# Nanobody variants against E2/UBC family protein E

The nanobody covers a surface of bacterial E2/UBC family protein E that is made mostly of loops, with a short piece of strand and a single helical residue. Small side chains, prolines and polar groups, including acidic ones, line this patch.

Target sequence: MSIPDRDTTFLRERGYEWEVVPDPAGSSCVIVRGFDVSGGGFTPAATDLMVRIPPQYPMTPLDMWYCDPPIRLSTNGQFAQASEVIESHIGRSWQRFSRHLNGGWRPGIDSLRSFFALIQRELQGAGRA

Starting nanobody: EVQLVESGGGLVQPGGSLRLSCAASGFTFRYWHMSWVRQAPGKGLEWIGRIDYRGTTNYNPSLKSLVTISRDNSKNTLYLQMNSLRAEDTATYYCARTLIFGYGDNDAFDIWGQGTTVTVSS

Backbone model:
Amino acid sequence: MSIPDRDTTFLRERGYEWEVVPDPAGSSCVIVRGFDVSGGGFTPAATDLMVRIPPQYPMTPLDMWYCDPPIRLSTNGQFAQASEVIESHIGRSWQRFSRHLNGGWRPGIDSLRSFFALIQRELQGAGRA
Amino acid sequence: EVQLVESGGGLVQPGGSLRLSCAASGFTFRYWHMSWVRQAPGKGLEWIGRIDYRGTTNYNPSLKSLVTISRDNSKNTLYLQMNSLRAEDTATYYCARTLIFGYGDNDAFDIWGQGTTVTVSS
């Protein structure tokens, strides 16, 4: 169960506590534990963040990210837009954030680093419904 | 079921020290900010302080010299250490899960314990 070396390098550079768990459906699930979401206006203050790495990545784009425990906007207690679906993966229930890269996916250029920039903007910056 | 259960209260002499515990269950304790609040007999709620999920503390300035908040995430337990206790510290002490992060008066709390009573008397 492995992901490209450039992605493990990225995860180490950020100092994340992370693991890779194989999904029987063929993807590799990257889990970052204790991902801080308080700066994005969510509650609880942190969550386990999961991204599914499809077998043909990086030719196939990364798509959507997942949280366990579920996170809600701290201002009103609601789920952010398109984040209310719960999916089962790798023996856990995950809140799904249905999001895509702006400007589309660029094979050979985009990676876990560029996908995490999108995640960080939403979950660690100014939060949005 | 989400629960907070305080313990360690009791009778203590003026000038004494006491450590209160708050056992948490049914939620991912290490991902939540936690707070201590007290209520003296016949009075309103008084915020004591907060510890964020990373362990950083913030205290009511009037109580800062008397109290220390800590947490042990491996035991899902929040602590309040109180020193140099005075009669006016007689109160019911509550732990609370912090829903909205701010300075004391602006925090919101969604889950409370039942409280533990501290009586400071000679």

Every structure and binding effect described here is a computational prediction, not a measurement. Numbering is sequential along each chain and follows no antibody scheme.

At the start, the binder's CDR1 lies against target Gly34, Pro44 through Asp48, and Pro69. CDR2 meets target Asp36, Ala45 and Ala46, and CDR3 reaches target Thr43. All replacements are in the binder, and each variant is compared with the parent sequence, meaning the best design so far.

1. Y31F+Y53R changes two binder tyrosines: Tyr31 in CDR1, which hydrogen-bonds to target Asp48 and the Gly34 backbone, and Tyr53 in CDR2, which hydrogen-bonds to target Asp36. The variant underperforms badly in silico. It has no reliable pose; losing either hydroxyl could contribute, but the two effects cannot be separated.

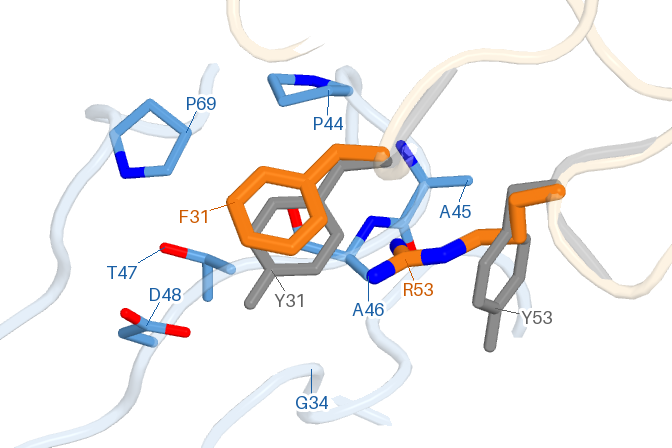
Y31F+Y53R overlaid on the parent pose near target Gly34, Ala45 and Asp48, with old side chains gray, new ones orange and target residues blue. Here and below, any dashes link polar atoms that lie close in one sampled model; the discussion ignores those that don't recur across predictions.

2. Y53K replaces only Tyr53, which also packs against target Asp36, Ala45 and Ala46. The modelled interface deteriorates sharply. The binder cannot be placed with confidence, suggesting that a flexible positive charge near Asp36 is no substitute for the ring.

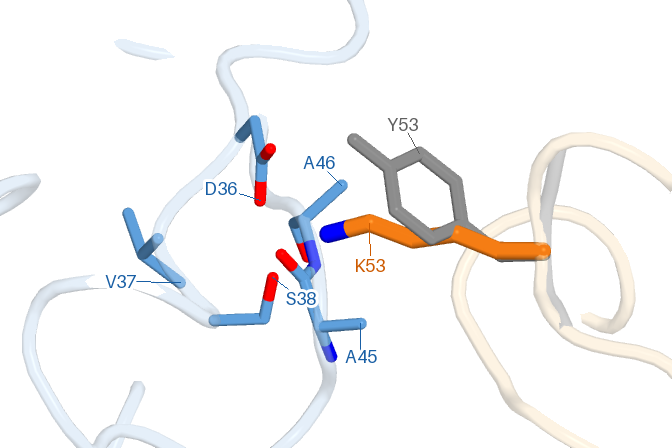
Y53K overlaid on the parent pose beside target Asp36, Ala45 and Ala46.

3. T98V alters a CDR3 threonine with no consistent target contact. This variant outperforms the parent sequence in silico and takes its place. Valine only grazes target Thr43, so exchanging hydroxyl for methyl may help mainly through packing within the binder.

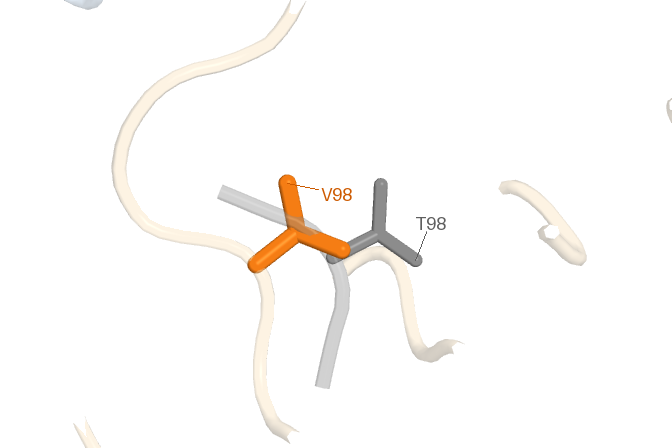
T98V, with no target residue close enough to be drawn.

4. D110W replaces a CDR3 aspartate that likewise holds no steady contact with the target. The result is a large deterioration of the modelled interface. No dependable pose emerges, and although the contacts offer no explanation, the bulky indole may disturb CDR3.

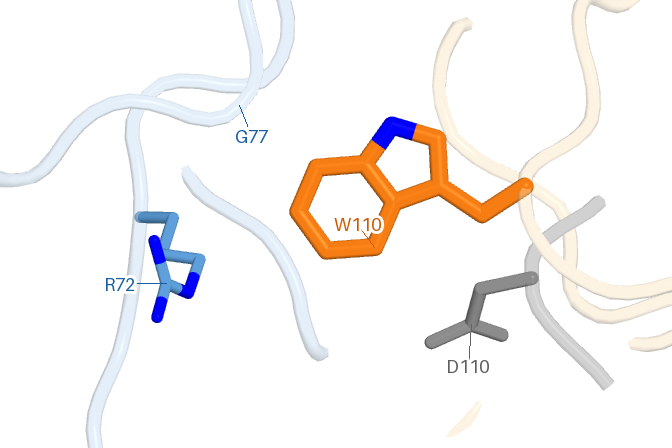
D110W near target Arg72 and Gly77.

5. F101Q puts an amide in place of a CDR3 ring that just brushes target Ser74. The variant underperforms in silico. Glutamine finds no lasting contact, and binder Ile100 loses its packing against target Thr75 and Asn76, so a hydrophobic residue at 101 probably helps seat its neighbour.

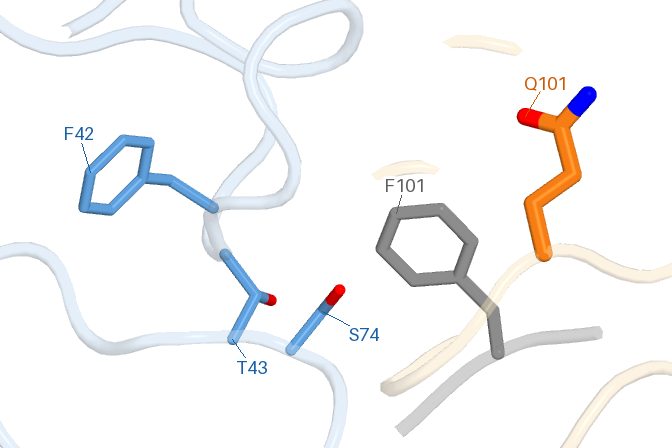
F101Q beside target Phe42, Thr43 and Ser74.

6. L99E introduces a charge at a CDR3 leucine whose backbone hydrogen-bonds to target Thr43. The modelled interface deteriorates greatly. That bond survives, but binder Ile100 loses target Thr75 and Asn76, and binder Tyr31 loses a backbone bond to target Ala46. The carboxylate seems to unsettle contacts well beyond its own position.

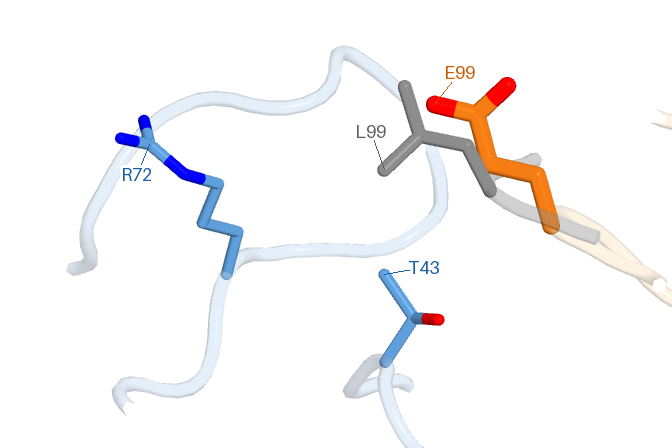
L99E near target Thr43 and Arg72.

7. Y31L removes a tyrosine that, besides hydrogen-bonding, rests against target Gly34, Ala46, Thr47, Asp48 and Pro69. In silico, the variant underperforms by a wide margin. Its pose is uncertain, plausibly because leucine offers neither the flat ring nor the hydroxyl.

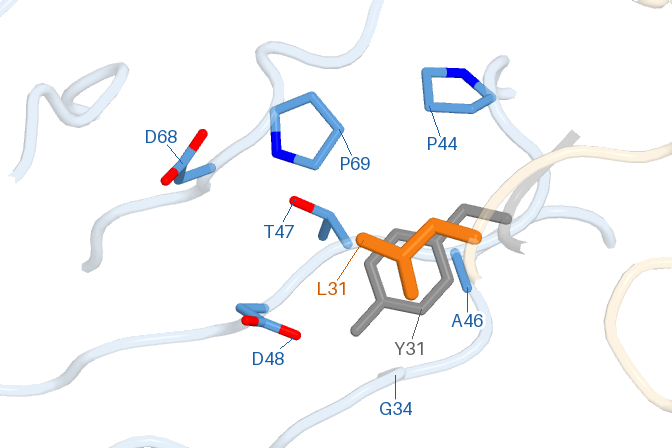
Y31L among target Gly34, Ala46, Asp48 and Pro69.

8. Y53H puts a smaller ring where tyrosine contacts target Asp36, Ala45 and Ala46. The modelled interface improves, and His53 is carried forward. Histidine keeps the Asp36 hydrogen bond and packs against Asp36 and Ala45, although it gives up Ala46 and binder His33 loses its Ala45 contact. A compact ring that can donate a hydrogen bond may fit better beside the carboxylate.

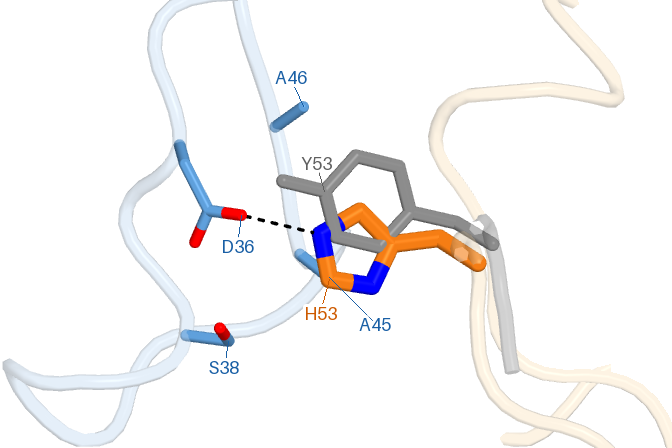
Y53H beside target Asp36, Ser38, Ala45 and Ala46.

9. W32I exchanges the CDR1 tryptophan lying against target Pro44 for a branched aliphatic residue. The variant underperforms heavily in silico. No trustworthy pose remains; aromatic faces stack well on proline, and isoleucine probably cannot reproduce that fit.

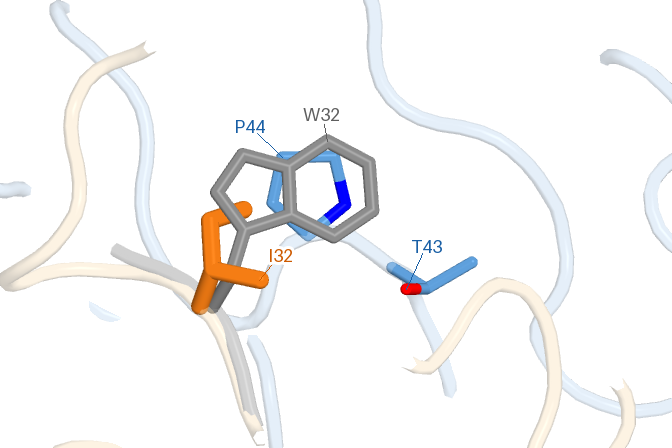
W32I overlaid on the parent pose at target Thr43 and Pro44.

10. Y31T shortens the side chain that bridges target Gly34 and Asp48 while retaining a hydroxyl. Here the modelled interface deteriorates severely. The binder has no well-defined placement, presumably because threonine cannot carry its hydroxyl far enough or fill the ring's space.

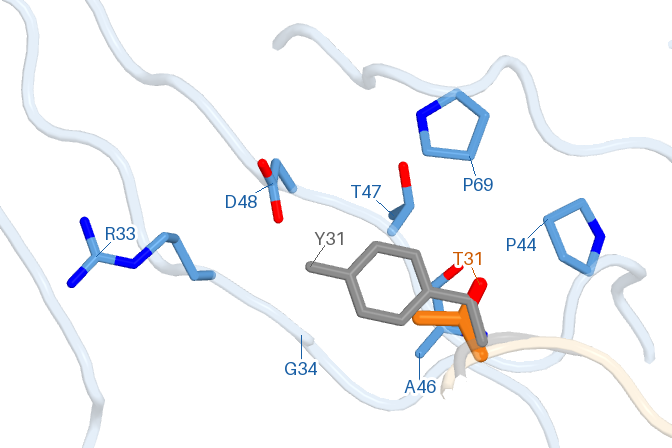
Y31T overlaid on the parent pose near target Gly34, Asp48 and Pro69.

11. Y31L+R54Q combines leucine at that same tyrosine with replacement of CDR2 Arg54, which forms a salt bridge with target Asp36. The pair strongly underperforms in silico. There is no reliable pose, but Y31L alone has that effect, so little can be inferred about glutamine.

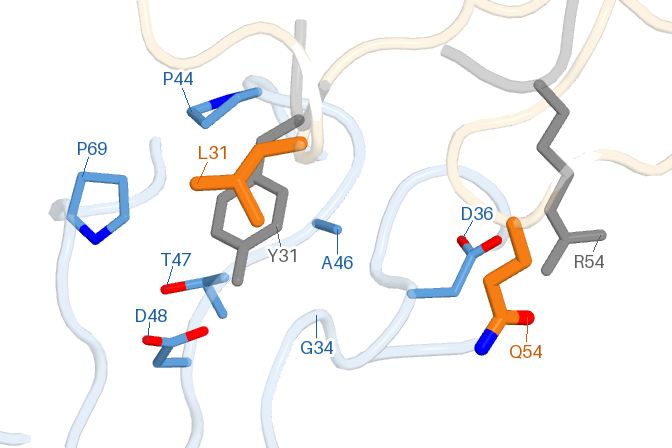
Y31L+R54Q near target Gly34, Asp36 and Asp48.

12. R30Y+W32Y changes CDR1 at Arg30, which skims target Gly34, and Trp32, which covers target Pro44. The modelled interface deteriorates substantially. Tyr30 packs against target Arg33 and Gly34, and Tyr32 keeps Pro44, but the pose shifts. Binder Tyr31 loses Gly34, while binder His33 gains target Ala45 and takes over the bond to target Asp36 from His53. Binder Asp52 also comes close to Asp36, and this repulsion and the lost contacts probably outweigh the gains. Neither replacement can be singled out.

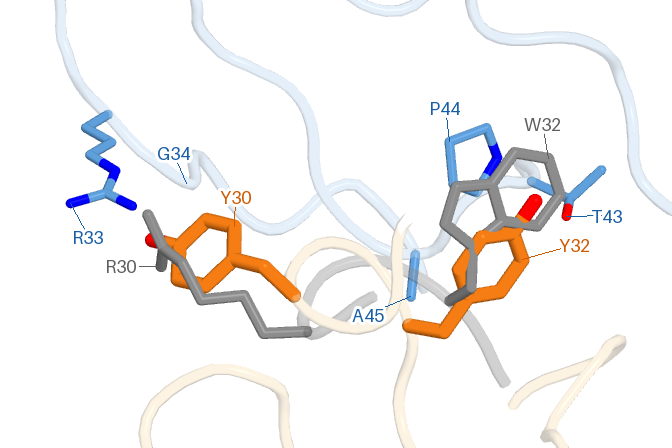
R30Y+W32Y beside target Arg33, Gly34 and Pro44.

13. Y31R+F101Y replaces the tyrosine bonded to target Asp48, along with Phe101, which in this parent sequence packs against target Ser74 and shares a backbone hydrogen bond with it. The variant underperforms markedly in silico. Its placement is unresolved; the earlier results at 31 make arginine the likelier cause, though it is not tested alone.

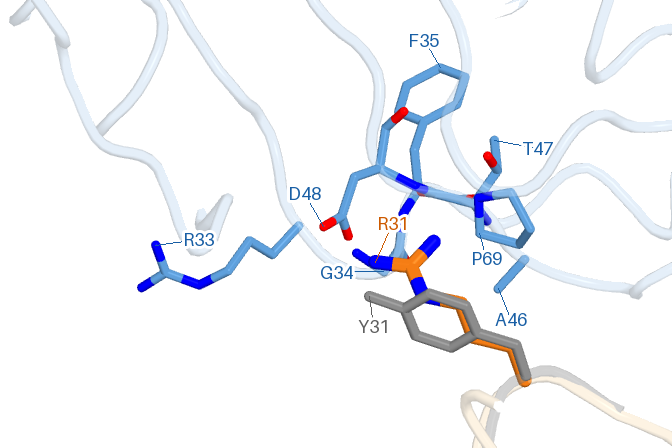
Y31R overlaid on the parent pose among target Arg33, Gly34, Asp48 and Pro69.

14. H53V removes the imidazole that hydrogen-bonds to target Asp36 and touches Ala45. The modelled interface deteriorates. Valine retains only the Ala45 packing, supporting the idea that this position benefits from a polar ring able to engage Asp36.

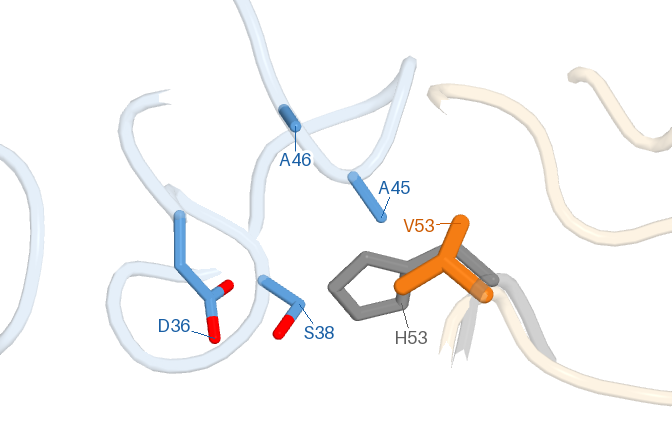
H53V beside target Asp36 and Ala45.

15. F101L trades the ring against target Ser74 for an aliphatic side chain. The variant outperforms in silico and becomes the parent sequence. Leucine preserves both the packing and the backbone bond with Ser74, and binder Trp32 gains contact with target Thr43. Taken with F101Q, this suggests that hydrophobicity matters more here than aromaticity.

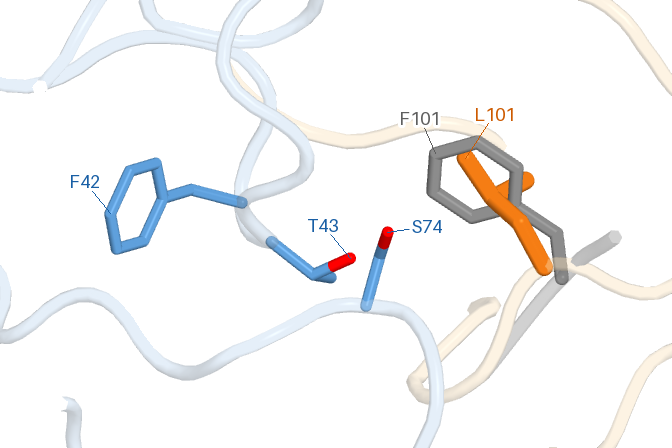
F101L near target Phe42, Thr43 and Ser74.

16. R54L+I100V replaces the arginine paired with target Asp36 and trims the CDR3 isoleucine lying on target Thr75, Asn76 and Gly77. The modelled interface improves, and both replacements are kept. Leu54 makes only glancing contact with Asp36, Val100 holds Thr75 and Asn76, and binder Leu99 now reaches Gly77. The salt bridge appears dispensable in this setting and CDR3 may settle better, but the gain cannot be assigned to either replacement.

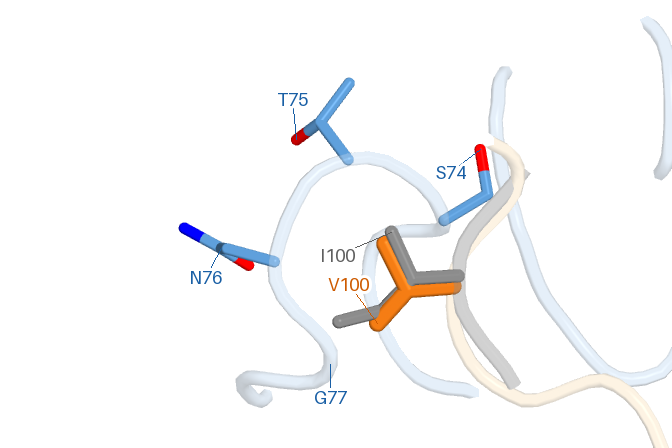
I100V against target Ser74, Thr75, Asn76 and Gly77.

17. V98T restores threonine where valine lightly touches target Thr43. The variant underperforms the parent sequence by a large margin in silico. Threonine has no steady target contact, and so small a loss hardly explains the drop. As in variant 3, an effect within the binder seems likely.

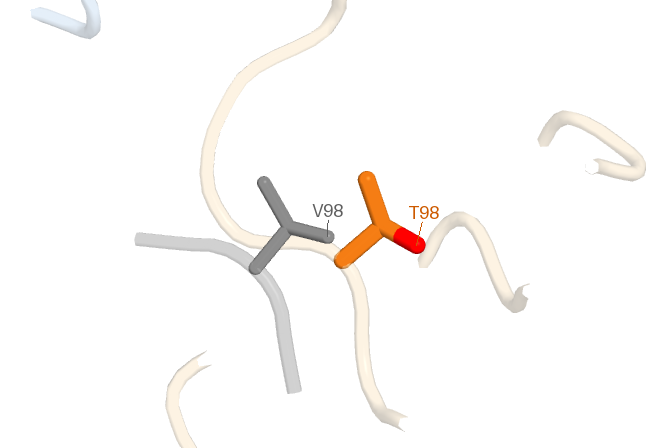
V98T, with no target residue near enough to appear.

The best design overall is variant 16, which carries Y53H+R54L+T98V+I100V+F101L. It far outperforms the start in silico, and its interface is predicted with confidence.

Final nanobody: EVQLVESGGGLVQPGGSLRLSCAASGFTFRYWHMSWVRQAPGKGLEWIGRIDHLGTTNYNPSLKSLVTISRDNSKNTLYLQMNSLRAEDTATYYCARVLVLGYGDNDAFDIWGQGTTVTVSS

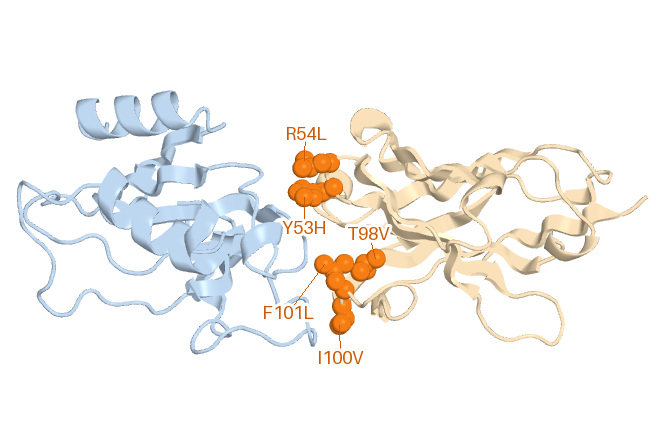
The final complex, with the target pale blue, the binder pale orange and the side chains that differ from the start as orange spheres.

Against this target, the predictions favor a binder anchored by CDR1. Tyr31 lays its ring along target Ala46 to Asp48 and Pro69, hydrogen-bonds to Gly34 and Asp48, and pairs its backbone with Ala45 and Ala46. Binder Trp32 covers target Thr43 and Pro44, while binder His33 rests on target Ala45. In CDR2, position 53 does best with a hydrogen-bonding ring facing target Asp36, histidine ahead of tyrosine. Position 54 need not be charged, at least alongside Val100.

In CDR3, the predictions favor an aliphatic run. Leu99, Val100 and Leu101 meet target Thr43 and the Ser74 to Gly77 loop, and Val98 matters despite scarcely reaching the target. They disfavor leucine or threonine at 31, isoleucine at 32, paired tyrosines at 30 and 32, lysine or valine at 53, threonine at 98, glutamate at 99, glutamine at 101 and tryptophan at 110.